Mutating a nanobody against a RelE/StbE family toxin

The target is a type II toxin-antitoxin mRNA interferase toxin of the RelE/StbE family, from Gammaproteobacteria: MRVRWLALALRDLEGITDYIAQDSPGAALRMADRIELCVQGLERHPEQGRAGRVSSTRELVVTSTPYLVVYRLNTQSVDILRVLHGAQQWPPGGS

The starting binder is a 113-residue nanobody (VHH): EVQLVESGGGVVQPGGSLRLSCVASRIISDLLWMAWYRQTPGNQRDWLATILGRRLIAYADSVKGRFTVSRDNAKNTVYLQMNSLRPEDTALYYCRDKTDNYWGQGTLVTVSS

Modelled complex:
Amino acid sequence: MRVRWLALALRDLEGITDYIAQDSPGAALRMADRIELCVQGLERHPEQGRAGRVSSTRELVVTSTPYLVVYRLNTQSVDILRVLHGAQQWPPGGS
Amino acid sequence: EVQLVESGGGVVQPGGSLRLSCVASRIISDLLWMAWYRQTPGNQRDWLATILGRRLIAYADSVKGRFTVSRDNAKNTVYLQMNSLRPEDTALYYCRDKTDNYWGQGTLVTVSS
């Protein structure tokens, strides 16, 4: 299945890496690479995440990081919806 | 079917400069996460530079200080400015979209006196 990064997930990734890069561009690059590797694994194993807190979504923890990927399975693609820190509230507003 | 097309390669003398361009055939993720690689025969592709978002720009040690990556979203293009070129920089140069994992076909750079 082809992976697609949706706009909010790209904003999430940019925000994560911008924050880390203020102190360490090397650490930001390593974090981005870990997230990429995790997301690429969904191409072959799209169902490896657990059922998400939001209906019709799935969630996959990025191994050895505090982040998780929220994604959705379509017939032709795996859509990456969000990249969240595990301490962030999801869904917004507690519903 | 995004196509990435590199251009700007050629033959240049040591100490010279080239600017490579990577044009995407349509808009892809605002070119948010792009990288440059190079490859010599018989070797795997070597990472050179990454641009992610507005602030993350990183380089391999071998090119740091000589190469600069940049993005022009109005032209749907990522650039690699290469200065102080050396014979060891001779390679096939590729751009890559890391979000959707597209590769260009490559552009050849030859540094020779």

The site is mostly helical. Target residues L10, L13, T17, A21, P25, A28, L29 and A32 offer a largely nonpolar surface, accompanied by acidic E14, D18, D33 and E36, while R2 to W5 contribute a strand. Numbering is sequential along each chain and follows no antibody scheme.

All structures and outcomes here are computed rather than measured, and may not reflect real binding. Each mutant is built on, and compared with, the best design so far, called the incumbent. Mutations are always in the binder.

1. The predicted binding outcome for W33L with R54K is a large loss against the starting design. In CDR1, W33 rests against target L13, A32 and E36, while R54 in CDR2 makes a backbone hydrogen bond to target E14. The mutant cannot be placed reliably. Leucine may fill too little of the tryptophan's space, though neither mutation is isolated.

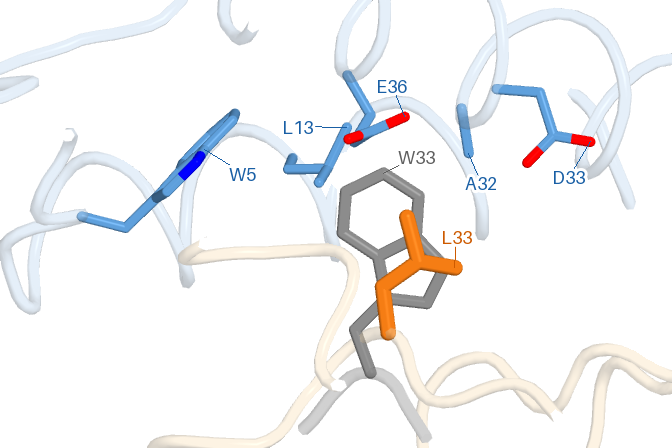
W33L near target L13, A32 and E36, with the old side chain gray, the new one orange and target residues blue. Only one of the repeated predictions is pictured each time, with dashes for its possible hydrogen bonds; some don't hold up in repeat predictions, and the text doesn't count them.

2. G53V with R55Y is predicted to make the binder far less potent. In CDR2, G53 just grazes target E14, and R55 lies against target D18, hydrogen bonding to it through its backbone. No dependable complex emerges. Valine may crowd the helix or resist a loop shape that glycine allows, and tyrosine removes a positive charge beside an acid.

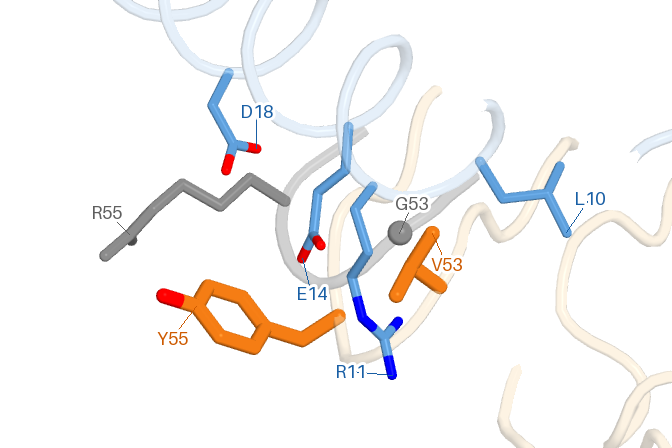
G53V and R55Y beside target L10, R11, E14 and D18.

3. For the R54Y, D100M mutant, modelled binding deteriorates. Y54 loses the backbone hydrogen bond to target E14, and M100 in CDR3 only skims the target strand, as the aspartate does. Binder W47 and T50 also lose their packing with target L29, and R55 its packing with target D18, suggesting that the interface loosens beyond the mutated positions.

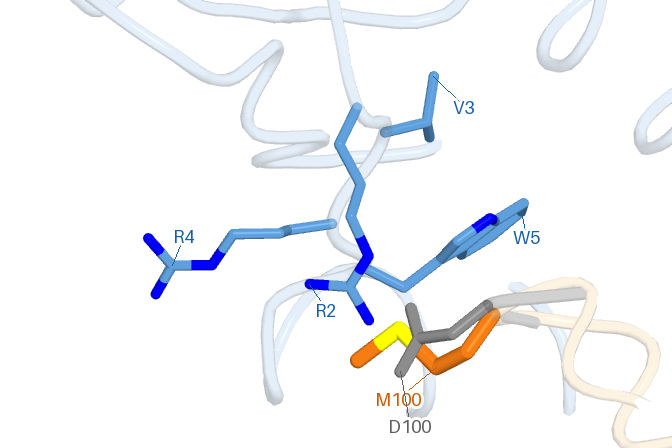
D100M alongside target R2, V3, R4 and W5.

4. Calculations indicate that S29L with R96N is roughly neutral toward complex formation. The new CDR1 leucine reaches target A7 and L10, whereas serine has no stable partner, and binder W33 picks up target W5. In CDR3, N96 gives up the salt bridge to target E36, and K98 loses its bridge to target D33. Added nonpolar contact plausibly offsets the lost charge pairing. The starting design stays.

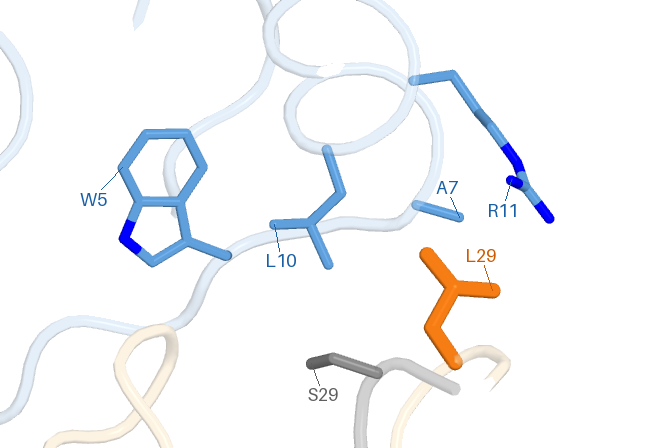
S29L near target W5, A7, L10 and R11.

5. For W33Y with K98R, the computed binding outcome is a gain, and this mutant becomes the incumbent. Y33 keeps target A32 and E36 but releases L13. R98 retains the salt bridges to target D33 and E36 and adds packing against E36, perhaps through its broad guanidinium group. Elsewhere, binder D100 gains a hydrogen bond to the target W5 backbone, L56 reaches target A21, and L52 trades target L13 for L29, which binder W47 and T50 let go. Credit belongs to the pair.

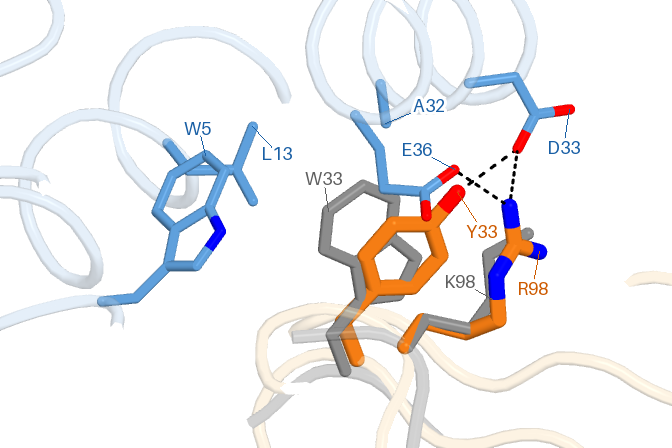
W33Y and K98R with target L13, A32, D33 and E36.

6. S29G with G53L is expected to leave the binder much less potent than the incumbent. Binder S29 and G53 only brush target L10 and E14, respectively, yet the mutant has no trustworthy docking arrangement. Light contact need not mean spare room: leucine at 53 may not fit beside the helix.

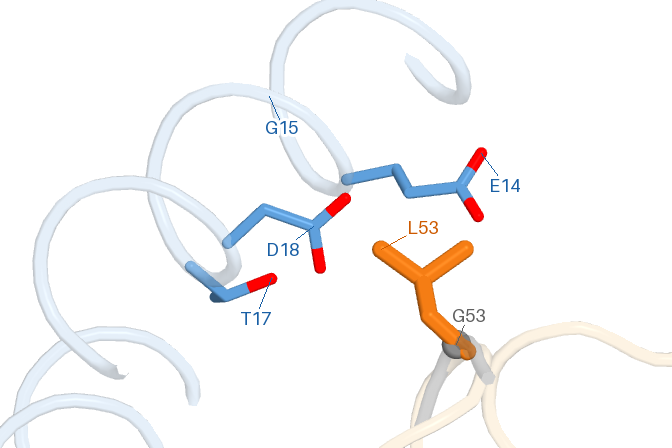
G53L, laid onto the earlier design's pose, near target E14, G15, T17 and D18.

7. With L52I and L56W, predicted binding deteriorates sharply. In CDR2, L52 sits against target T17 and L29, while L56 spans target T17, A21, P25, A28 and L29. Afterward, I52 makes only glancing contact and W56 retains just L29. Binder L32 also loses target L10 and E14. Both replacements are hydrophobic, so the likely problem is shape.

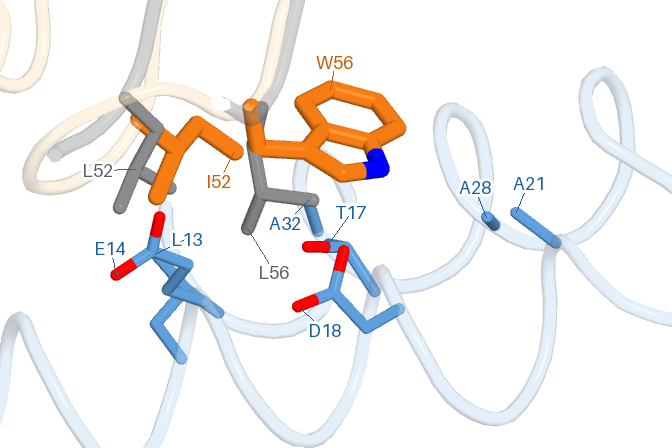
L52I and L56W near target T17, A21, A28 and A32, with the old binder laid onto the new pose.

8. Calculations indicate that G53I with I57Y strongly disfavors complex formation. The original CDR2 residues lightly touch target E14 and L29, respectively, and the mutant's placement is too uncertain to read contacts from. Valine, leucine and isoleucine at 53 all accompany large losses, which points toward a need for glycine, although each comes with a second mutation.

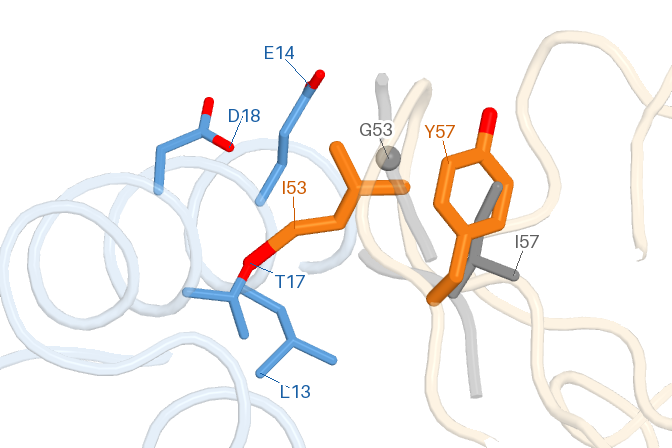
G53I and I57Y, shown with target L13, E14, T17 and D18.

9. The modelled binding outcome for R98E with T99S is a large loss. E98 forfeits the salt bridges to target D33 and E36, and is probably repelled by these acids. S99 keeps its backbone hydrogen bond and packing with target W5 but, lacking threonine's methyl group, loses target L10. Renewed contacts from binder Y33 to target L13, and from W47 and T50 to target L29, do not compensate.

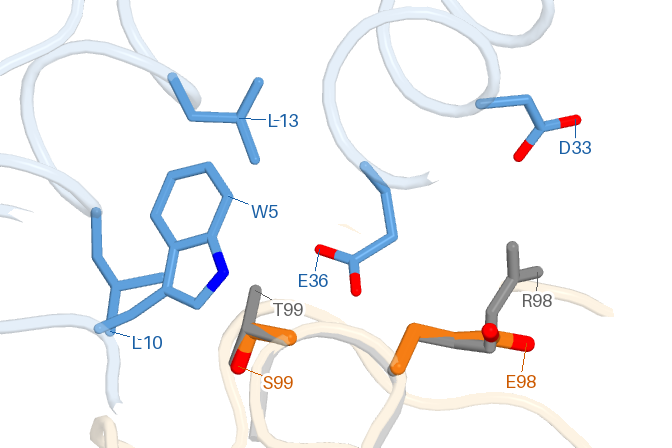
R98E and T99S near target W5, L10, D33 and E36.

10. Y33I with D100N is predicted to render the binder far less potent. I33 still meets target E36 but loses A32, consistent with a preference for an aromatic ring here. N100 keeps the hydrogen bond to the target W5 backbone but drops its own backbone bond to target R2. Binder L56 also slips off target A28.

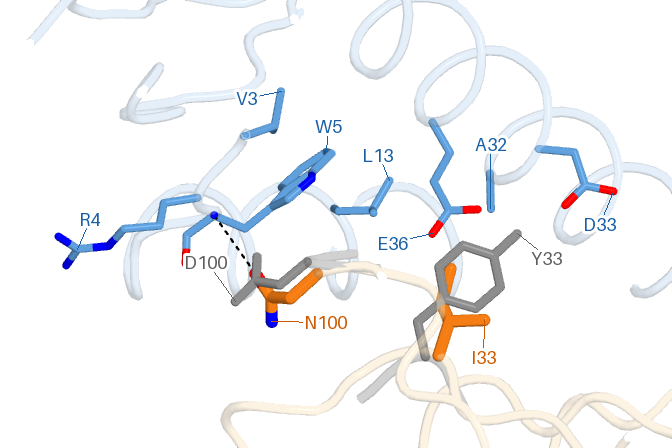
Y33I and D100N with target R4, W5, A32 and E36.

11. For the L52I, G53R mutant, computed binding falls steeply. The incumbent's L52 contacts target T17 and L29, but the mutant yields no reliable complex to compare. Arginine might seem a natural partner for nearby target E14, yet the result again suggests that position 53 needs glycine's small size or flexibility. L52I may contribute too.

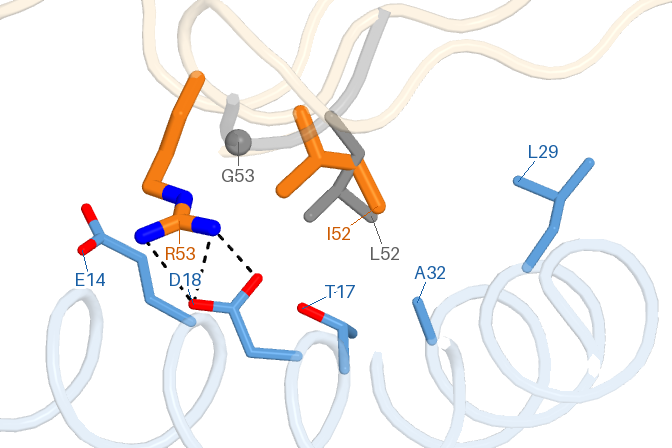
L52I and G53R beside target E14, T17, D18 and L29.

12. Calculations indicate that L56I with D100Q favors complex formation, and both mutations carry forward. I56 holds target T17, A21 and L29 while giving up P25 and A28. Q100 preserves the hydrogen bonds to target R2 and W5 and now also lies against W5. Glutamine's extra length may let it reach the tryptophan while still hydrogen bonding, but its contribution cannot be separated from that of I56.

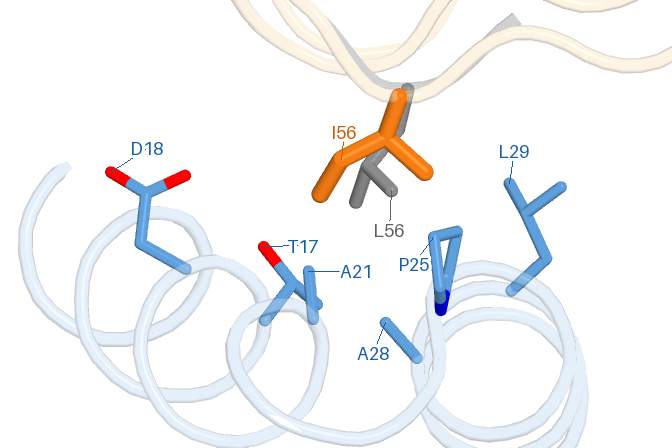
L56I among target T17, A21, P25, A28 and L29.

13. The expected binding outcome for D30I with Y102R is a wash, so the incumbent stays. In CDR1, I30 exchanges a salt bridge with target R11 for nonpolar contact with target A7 and L10. In CDR3, R102 still leans on target R2 but replaces tyrosine's hydrogen bond with a close approach of like charges. Binder Y33 gains target L29. The extra packing may balance the poorer electrostatics.

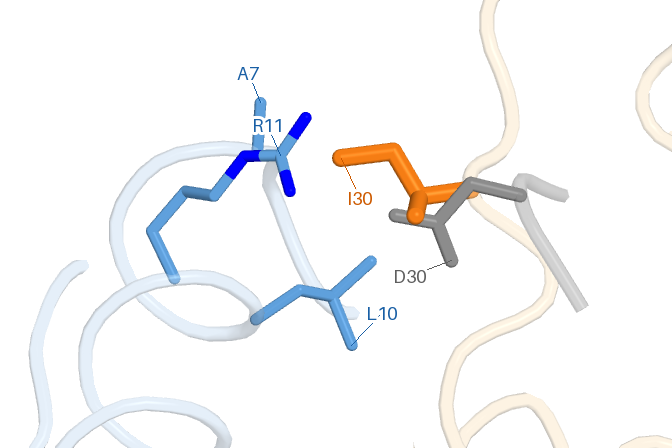
D30I next to target A7, L10 and R11.

14. T50W with I57F is modelled as making the binder much less potent. Both original CDR2 residues sit at the fringe of target L29, and with two aromatics in their place no convincing bound arrangement appears. The rings may crowd the interface or disturb the loop, but no contacts are available to confirm this.

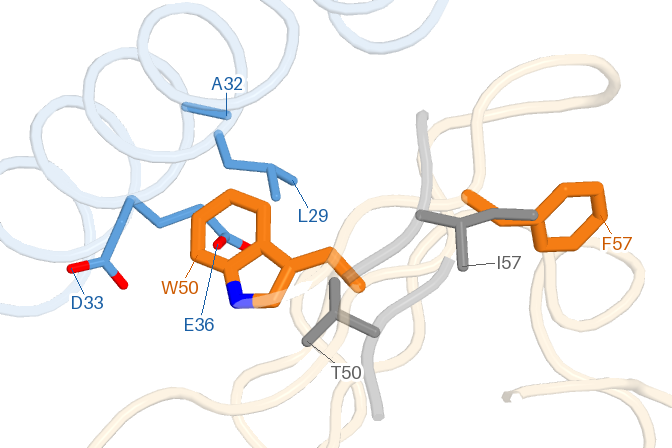
T50W and I57F near target L29, A32, D33 and E36.

15. For the T50I, N101S mutant, predicted binding deteriorates greatly. I50 turns a marginal contact with target L29 into firm packing, and S101 in CDR3 hydrogen bonds to target Q40, which asparagine only grazes. Against that, binder I56 loses target T17. These contacts do not explain so large a drop.

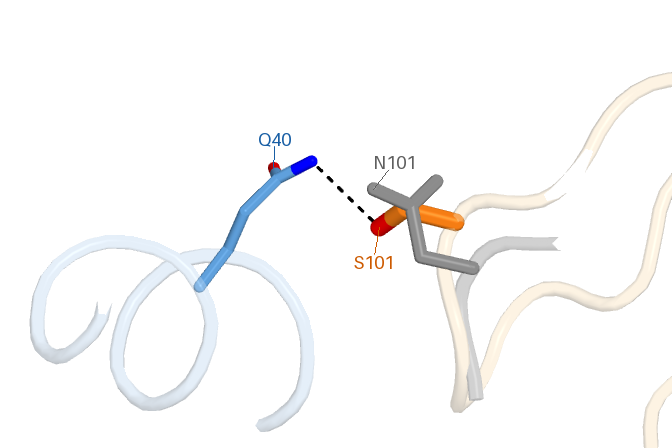
N101S beside target Q40.

16. Calculations indicate that L32H with Y33S strongly disfavors complex formation. In CDR1, L32 covers target L10 and E14, and Y33 covers target A32, whereas their replacements scarcely reach the target. Binder L31 takes over L32's contacts and R98 adds a backbone hydrogen bond to target Q40, but T99 loses target L10. More polar side chains, one of them much smaller, probably cover this nonpolar surface poorly.

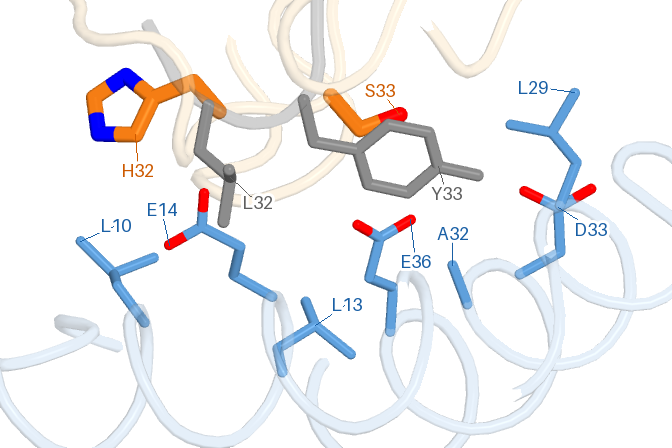
L32H and Y33S with target L10, E14, A32 and E36.

The best design is mutant 12, which carries W33Y, L56I, K98R and D100Q. It has a confidently modelled interface and is predicted to bind far better than the start.

Its sequence is: EVQLVESGGGVVQPGGSLRLSCVASRIISDLLYMAWYRQTPGNQRDWLATILGRRIIAYADSVKGRFTVSRDNAKNTVYLQMNSLRPEDTALYYCRDRTQNYWGQGTLVTVSS

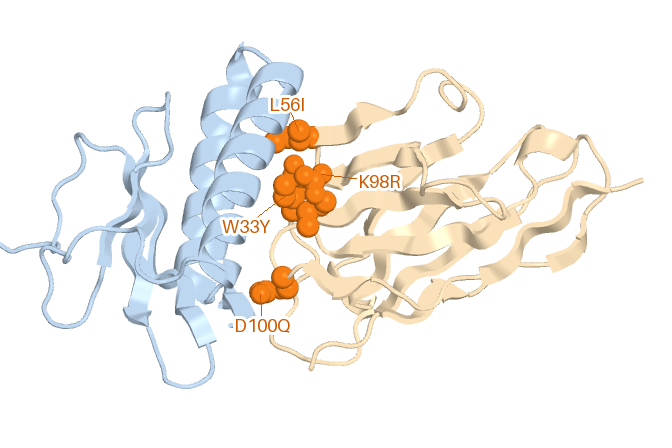
The whole final complex, with the target pale blue, the binder pale orange and side chains that differ from the start as orange spheres.

The predictions favor a binder that covers the target's helices with well-fitted, largely nonpolar side chains: L32 on target L10 and E14, an aromatic at 33 over target A32, and L52 and I56 around target T17, A21 and L29. They favor positive charge at binder 96 and 98, facing the acidic patch of target D33 and E36. Along the strand, binder T99, Q100 and Y102 combine hydrogen bonds with packing against target R2 and W5. Binder D30 pairs with target R11, although it, R96 and Y102 can each be replaced in mutants that gain packing near target A7 and L10.

Because the mutations come in pairs, the warnings are inferences. The predictions argue against replacing binder G53, removing the ring at 33, making 32 polar, putting an acid at 98, introducing isoleucine at 50 or 52, or loading 50, 56 and 57 with aromatics.